A phenylalanine flanked by acidic side chains marks the binding site on the target, an immunity protein 30 domain-containing protein from Bhargavaea. The binder is a 66-residue minibinder. Every structure and binding outcome here comes from computation, with no experimental measurement behind it.

Target sequence: MSPARSKLIDYEKLPDIISTAELNKLFKEVLELYQQKVYKSHEFLEILFELASRQALTYEILAPEIKSEIDKELCELWNTETYDEVDANLSIVLMLGLENCFEKIKKSLDEDQMSPEIRLEIEQAIKEAGDNISDPYWGMKE

Starting binder: MNELVRELKALLEAAGGRPSSYYRRQGDFLIRRMQRALETGASEETIAALEAQIREILRLIRKAMQ

Backbone model:
């Protein structure tokens, strides 16, 4: 393990309740480390899931600049080769409301070959999100 | 064991491949965090926030199964 990796945060041990301001900082840090090649793609997706799950507990939308950068990275990472990669990427897209990546995901139904399991996963996500991808809390507002 | 956690576990198991993996992954996350919160004596505010989310995920999963 490189010296930079030895100083990495254990994101699973973060508090469950974290402010959106602190989460914005953490997302930015993870983006920078990923762009510097500290994280492999699967590590990046696992960390994004930990942060996105905590963002969901705030009922707030991530800062637009950071959301846009995450959206771009997930677009670049999107592929339909394995269920685990689809599962991880798609979950974050829906939790954070990543509109551009979701459009790419929808197009992959027509452009990519994929297993029936993966196709079903994407189709179910489209059905569940409807026209509301930009508001990840649309079904939770009561 | 918290009743909401037991209910969510049962619903996820009964749902099979329905709902989407998004709700399943969020459900699994909430179960893990609630169990840890109870074991470590987390604050009432943390417990209440997790419970509220579990109730919402239960509702959304049930709706998706209709």

That phenylalanine is target F49. Binder helix 2 lies across it, within reach of target D16, E50 and D87, while helix 3 meets target I17, L57 and M140. Each mutant is built on, and compared with, the best design so far, called the parent. All mutations are in the binder.

## Mutant 1: Y22F/R32L

Binder Y22 rests on target S91, L94 and M95, and R32 forms a salt bridge with target E50. The predicted effect of Y22F/R32L is to reduce binding. No reliable pose emerges, so contacts cannot explain it. Losing the salt bridge is a plausible cause, though the tyrosine hydroxyl goes too.

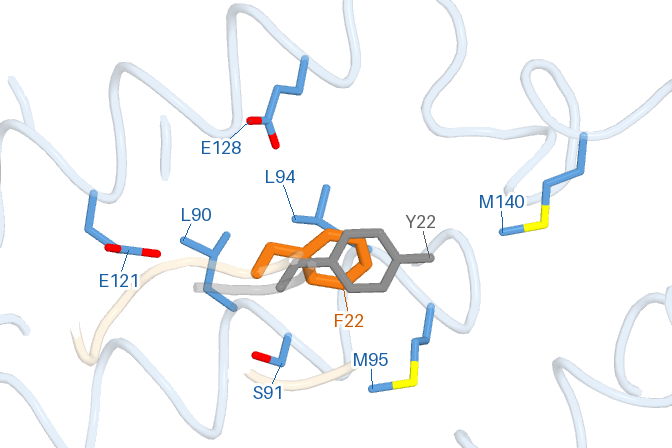
Y22F laid onto the parent's pose near target S91, L94 and M95, with the old side chain gray, the new one orange and target residues blue. Only one of the repeated predictions is pictured each time, with dashes for its possible hydrogen bonds; the text counts only contacts that most of the models share.

## Mutant 2: S21D/F29V

Binder S21 hydrogen-bonds to target D87 and E121, and F29 lies against target F49 and S53. Our model estimates that S21D/F29V sharply diminishes binding. The binder cannot be placed with confidence. Aspartate probably repels the neighboring carboxylates, and valine may weaken helix 2.

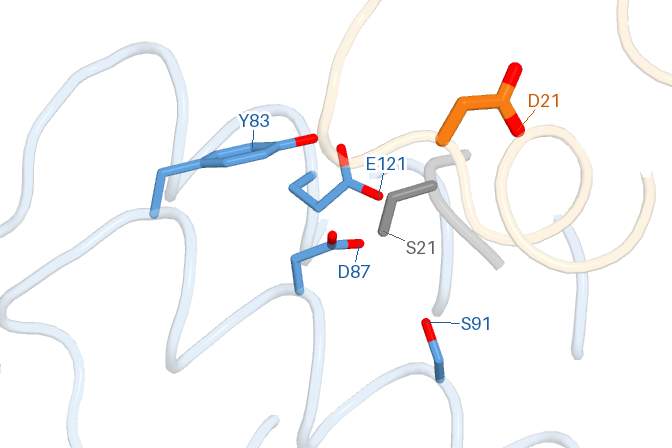
S21D laid onto the parent's pose, beside target Y83, D87, S91 and E121.

## Mutant 3: F29W/K63R

Binder F29 touches target F49 and S53, while K63 has no steady partner. F29W/K63R is likely a far better binder, and becomes the parent. W29 keeps the old contacts, reaches target R54 and L57, and hydrogen-bonds to target E50. R63 only grazes target G139, so the larger ring and its NH donor seem the likelier cause, although neither mutation is tested alone.

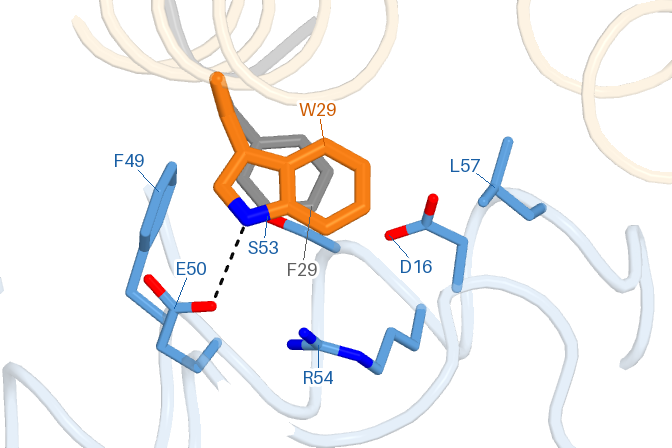
F29W among target F49, E50, S53, R54 and L57.

## Mutant 4: Y23R/T46I

Binder Y23 leans on target E128, and T46 on target D16. Y23R/T46I does essentially nothing to predicted binding, and the parent stays. I46 and its binder neighbors E45 and A49 meet target I17, but R23 only brushes target E128 and M140, and S21 loses its bond to target E121. The gains and losses may cancel.

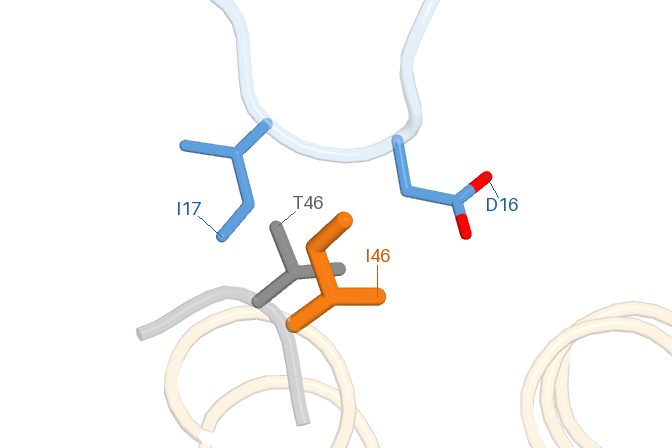
T46I beside target D16 and I17.

## Mutant 5: R18H/W29S

Binder R18 touches target Y83 and pairs with target E117, while W29 spans the target helix from F49 to L57. Our model estimates that R18H/W29S leaves binding about unchanged, so it is not kept. H18 has no lasting contact, and S29 retains only target F49. A new salt bridge from R25 to target D84 may compensate, but the contacts do not really explain why removing tryptophan costs so little.

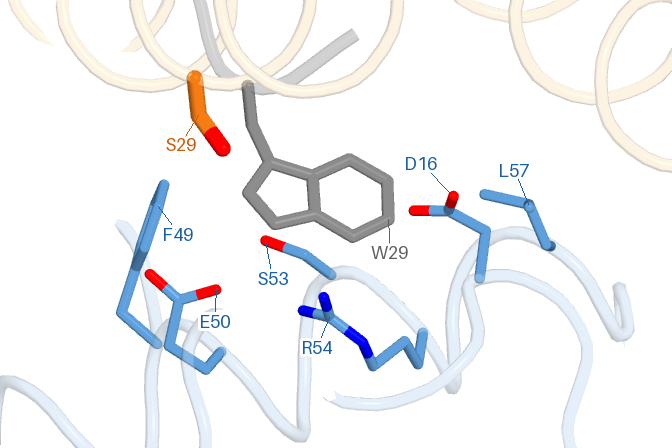
W29S facing target F49, E50, S53, R54 and L57.

## Mutant 6: R18I/S20Q

In the loop before helix 2, binder R18 meets target Y83 and E117, and S20 hydrogen-bonds to target E128. R18I/S20Q is likely on par with the parent, which stays. I18 loses contact, while Q20 lies against target Y83 and bonds to it through the backbone. The loop appears able to trade one attachment for another.

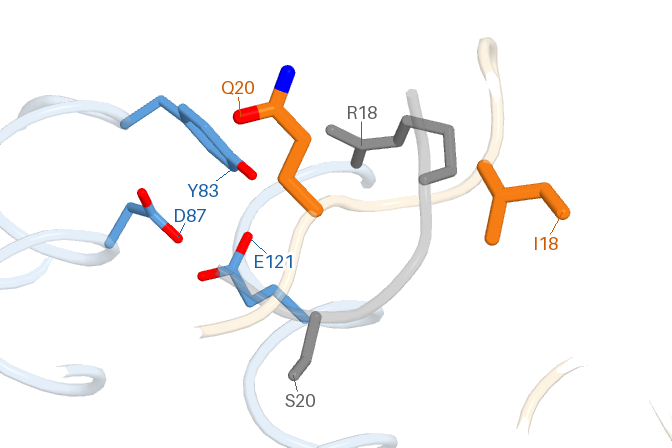
S20Q and R18I near target Y83, D87 and E121, with the parent laid onto the new pose.

## Mutant 7: S20Y/T46F

Binder S20 bonds to target E128, and T46 sits against target D16. The predicted effect of S20Y/T46F is to reduce binding greatly. F46 reaches target D16, I17 and L57, but Y20 finds no partner. R33 also loses its bond to target L14, and L60 leaves target M140, suggesting that one or both rings shift the binder.

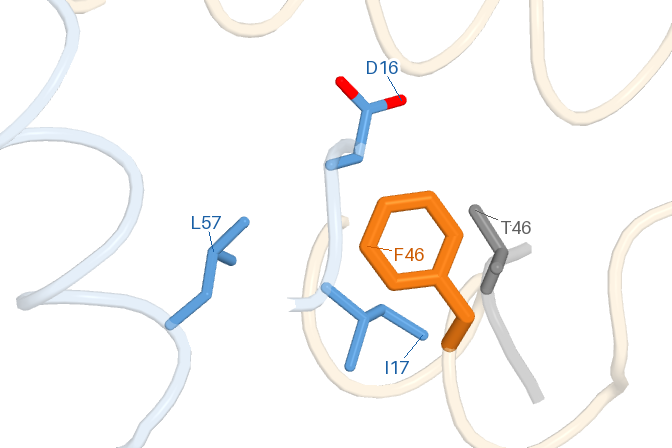
T46F with target D16, I17 and L57.

## Mutant 8: I57Y/R59T

Binder I57 skims target M140, and R59 hydrogen-bonds to the backbone of target G139. Our model estimates no real change in binding for I57Y/R59T, and the parent stays. Y57 settles against target M140, while T59 is out of contact. Added packing plausibly offsets the lost hydrogen bond.

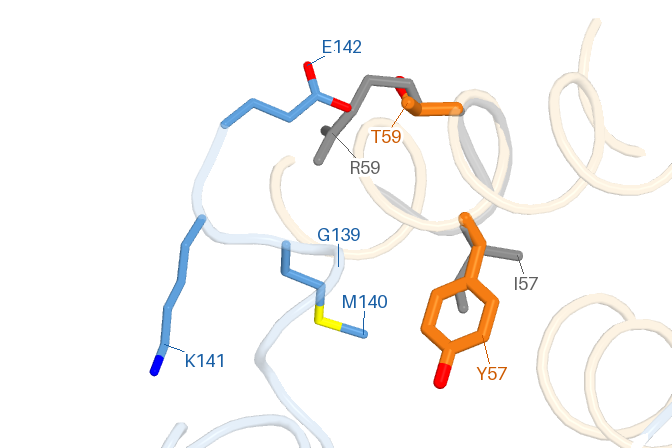
R59T and I57Y along target G139, M140, K141 and E142.

## Mutant 9: R25H/L50D

Binder R25 lies over target F49 and A88 and forms a salt bridge with target D87, while L50 touches target L57. R25H/L50D is likely a far poorer binder than the parent. There is no dependable pose to inspect. Placing aspartate against a leucine is probably costly, and mostly neutral histidine is unlikely to preserve the salt bridge.

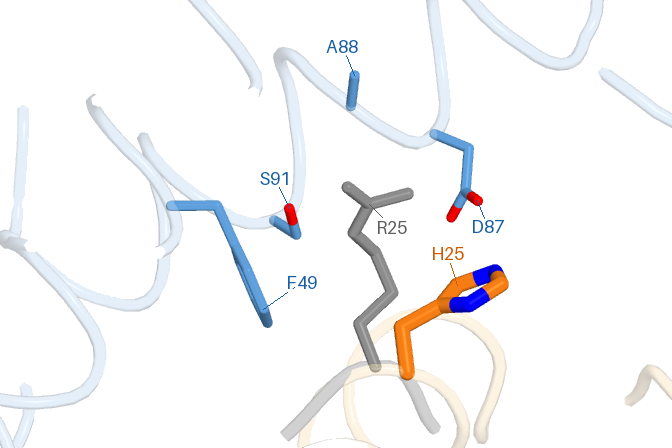
R25H laid onto the parent's pose, near target F49, D87, A88 and S91.

## Mutant 10: R33V/L60H

Binder R33 bonds to the backbone of target E12 and L14 and pairs with target D16. L60 rests on target M140. R33V/L60H greatly reduces modelled binding. V33 merely touches target D16, and H60 gives up target M140 for a glancing contact with target E128. R36 takes over the salt bridge, but this apparently cannot make up for the lost backbone bonds and packing.

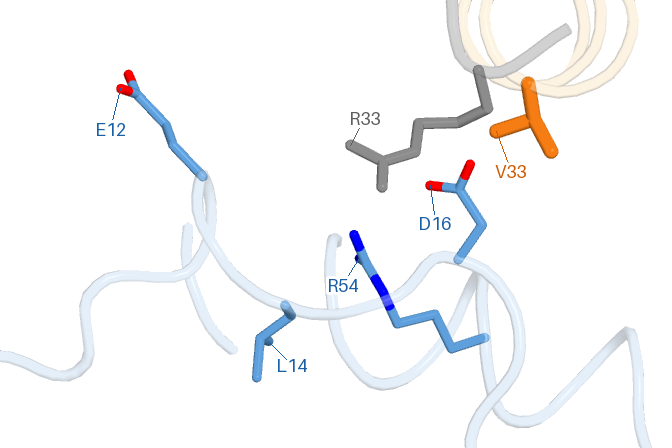
R33V with target E12, L14, D16 and R54.

## Mutant 11: R33W/I57S

Binder R33 holds target E12, L14 and D16, while I57 only just reaches target M140. Our model estimates that R33W/I57S severely diminishes binding. The pose is too uncertain to show contacts. Tryptophan presumably cannot replace arginine's charge and spread of hydrogen-bond donors, and serine may also destabilize helix 3.

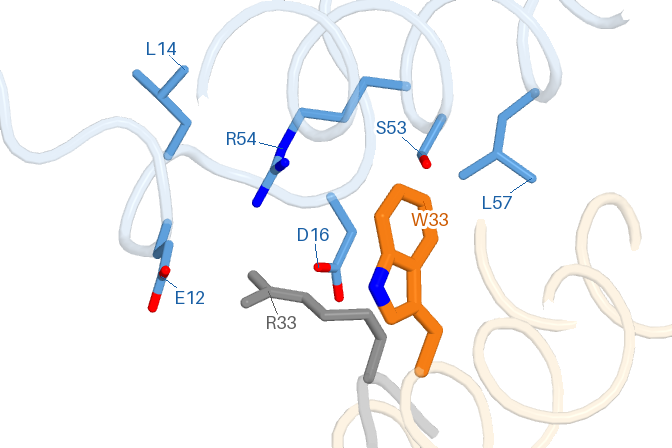
R33W near target E12, L14, D16 and R54.

## Mutant 12: R24Y/R25N

Binder R24 hydrogen-bonds to target Y83, and R25 meets target F49, D87 and A88. R24Y/R25N likely binds on par with the parent and is not carried forward. Y24 has no steady partner, but N25 stays on target F49 and hydrogen-bonds to target D87 and S91. A neutral donor seems able to stand in for the salt bridge.

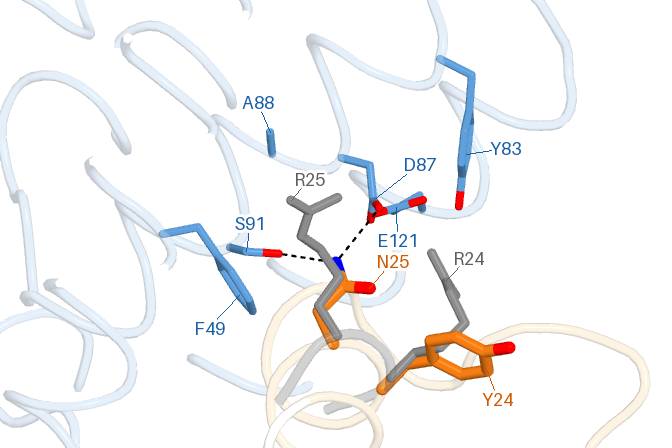
R25N and R24Y among target F49, Y83, D87 and S91.

## Mutant 13: R33G/R59Y

Binder R33 engages target E12, L14 and D16, and R59 bonds to target G139. The predicted effect of R33G/R59Y is to reduce binding. G33 hardly reaches target D16, which again pairs with binder R36, and Y59 lies against target K141. Since R59 was replaced without net cost in mutant 8, losing R33 is the likelier cause.

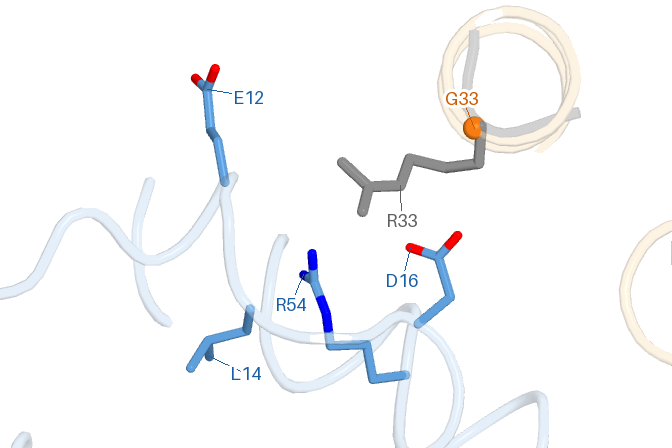
R33G opposite target E12, L14, D16 and R54.

## Mutant 14: W29E/E56Q

Binder W29 covers target F49, S53, R54 and L57 and bonds to target E50, while E56 touches target M140. Our model estimates that W29E/E56Q strongly diminishes binding. Q56 keeps its contact, but E29 sits close to target E50, and R33 loses its backbone bonds. Serine was tolerated at position 29, so charge repulsion fits better than lost bulk.

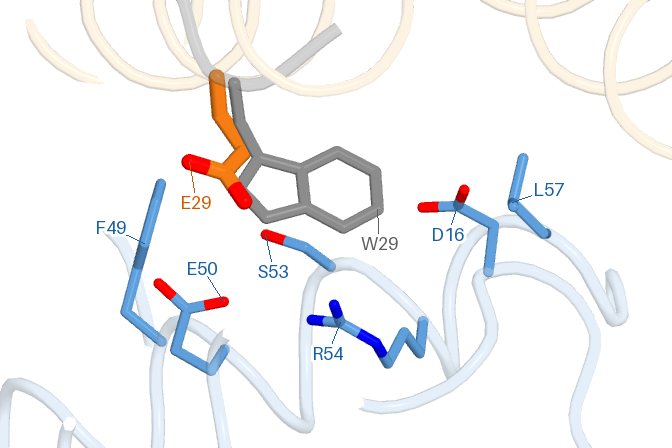
W29E with target F49, E50, S53, R54 and L57.

## Mutant 15: Y22A/Q53H

Binder Y22 sits on target S91, L94 and M95. Q53 touches target A56 and L57 and bonds to the A56 backbone. Y22A/Q53H is likely a better binder, and becomes the parent. H53 fits among target A56, L57, Y59 and M140, hydrogen-bonding to the tyrosine. A22 meets target A125 and E128, and P19 gains packing on target L120, E121 and Q124. Histidine may fill its niche better while alanine lets the loop approach, but their contributions cannot be separated.

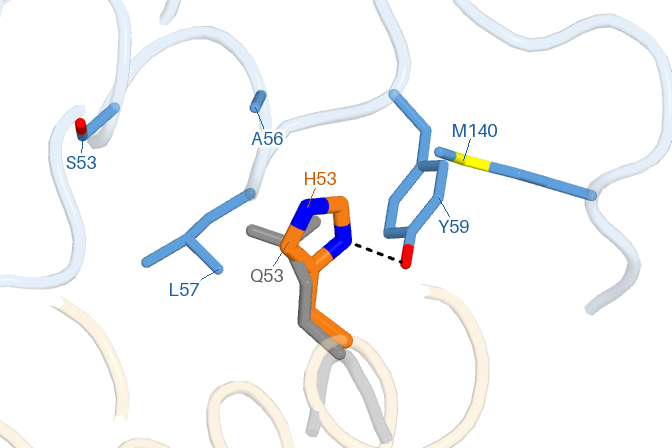
Q53H among target A56, L57, Y59 and M140.

## Mutant 16: A22P/R25E

Binder A22 touches target A125 and bonds through its backbone to target E128. R25 lies on target F49, A88 and S91 and pairs with target D84 and D87. A22P/R25E reduces predicted binding. P22 contacts target L94, Q124 and A125 but has no backbone NH to donate, and E25 brings negative charge beside target D87. Either could account for the loss.

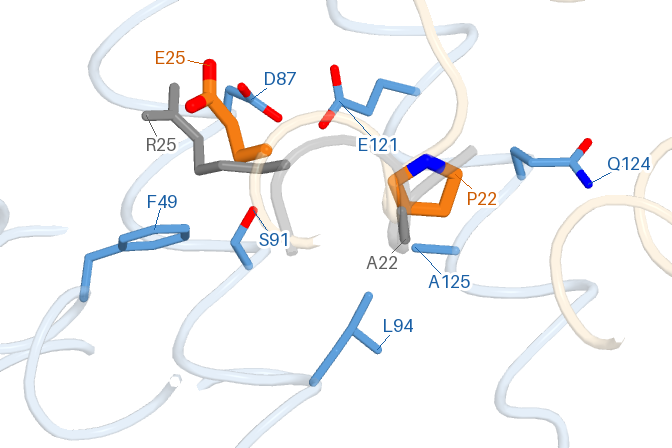
R25E and A22P near target F49, D87, L94, Q124 and A125.

## Mutant 17: P19I/Y23R

Binder P19 lies against target L120, E121 and Q124, and Y23 against target E128. Our model estimates that P19I/Y23R boosts binding, and it becomes the parent. Both new side chains only brush the target, but the backbones of R18 and S20 gain hydrogen bonds to target Q124 and E128, respectively, as other bonds nearby are lost. A repositioned loop may be responsible, though the contacts give no clear explanation.

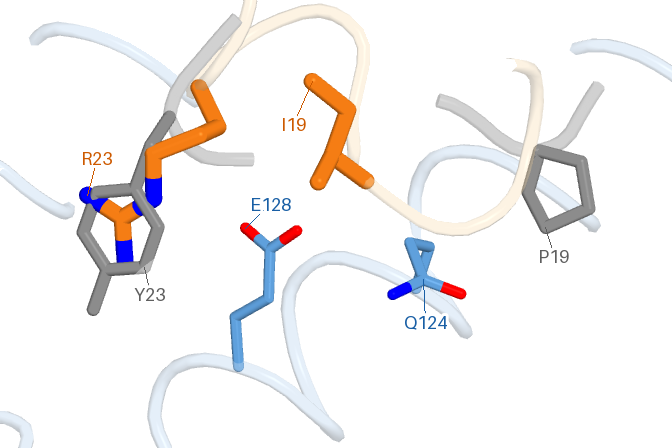
P19I and Y23R beside target Q124 and E128, with the previous parent laid onto the new pose.

## What the target wants

The best design is mutant 17, which carries P19I/Y22A/Y23R/F29W/Q53H/K63R. Its modelled interface is confident, and it is predicted to bind far better than the start.

Final binder: MNELVRELKALLEAAGGRISSARRRQGDWLIRRMQRALETGASEETIAALEAHIREILRLIRRAMQ

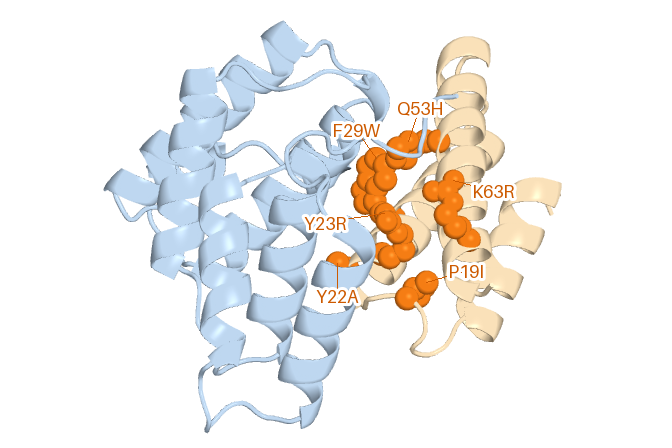
The final complex, with the target pale blue, the binder pale orange and side chains that differ from the start as orange spheres.

Because mutations come in pairs, each positional preference is an inference. On binder helix 2, the predictions favor hydrogen-bond donors facing the target's acids. The most consistent case is arginine at 33, which reaches target D16 and the backbone of target E12 and L14. Position 25 takes arginine or asparagine against target F49 and D87, and serine suits position 21. Tryptophan at 29 combines broad packing with a bond to target E50, although serine is tolerated in one pairing.

On helix 3, the predictions favor leucines at 50 and 60 against target L57 and M140, and histidine at 53 beside target Y59, together with alanine at 22 on helix 2. The binder loop from 18 to 20 attaches largely through its backbone and accepts several side chains.

The predictions disfavor acidic residues at binder positions 21, 25 and 29, which face target carboxylates, and at 50, which faces a leucine. They also argue against replacing R33, or placing aromatic rings at 20 and 46 together.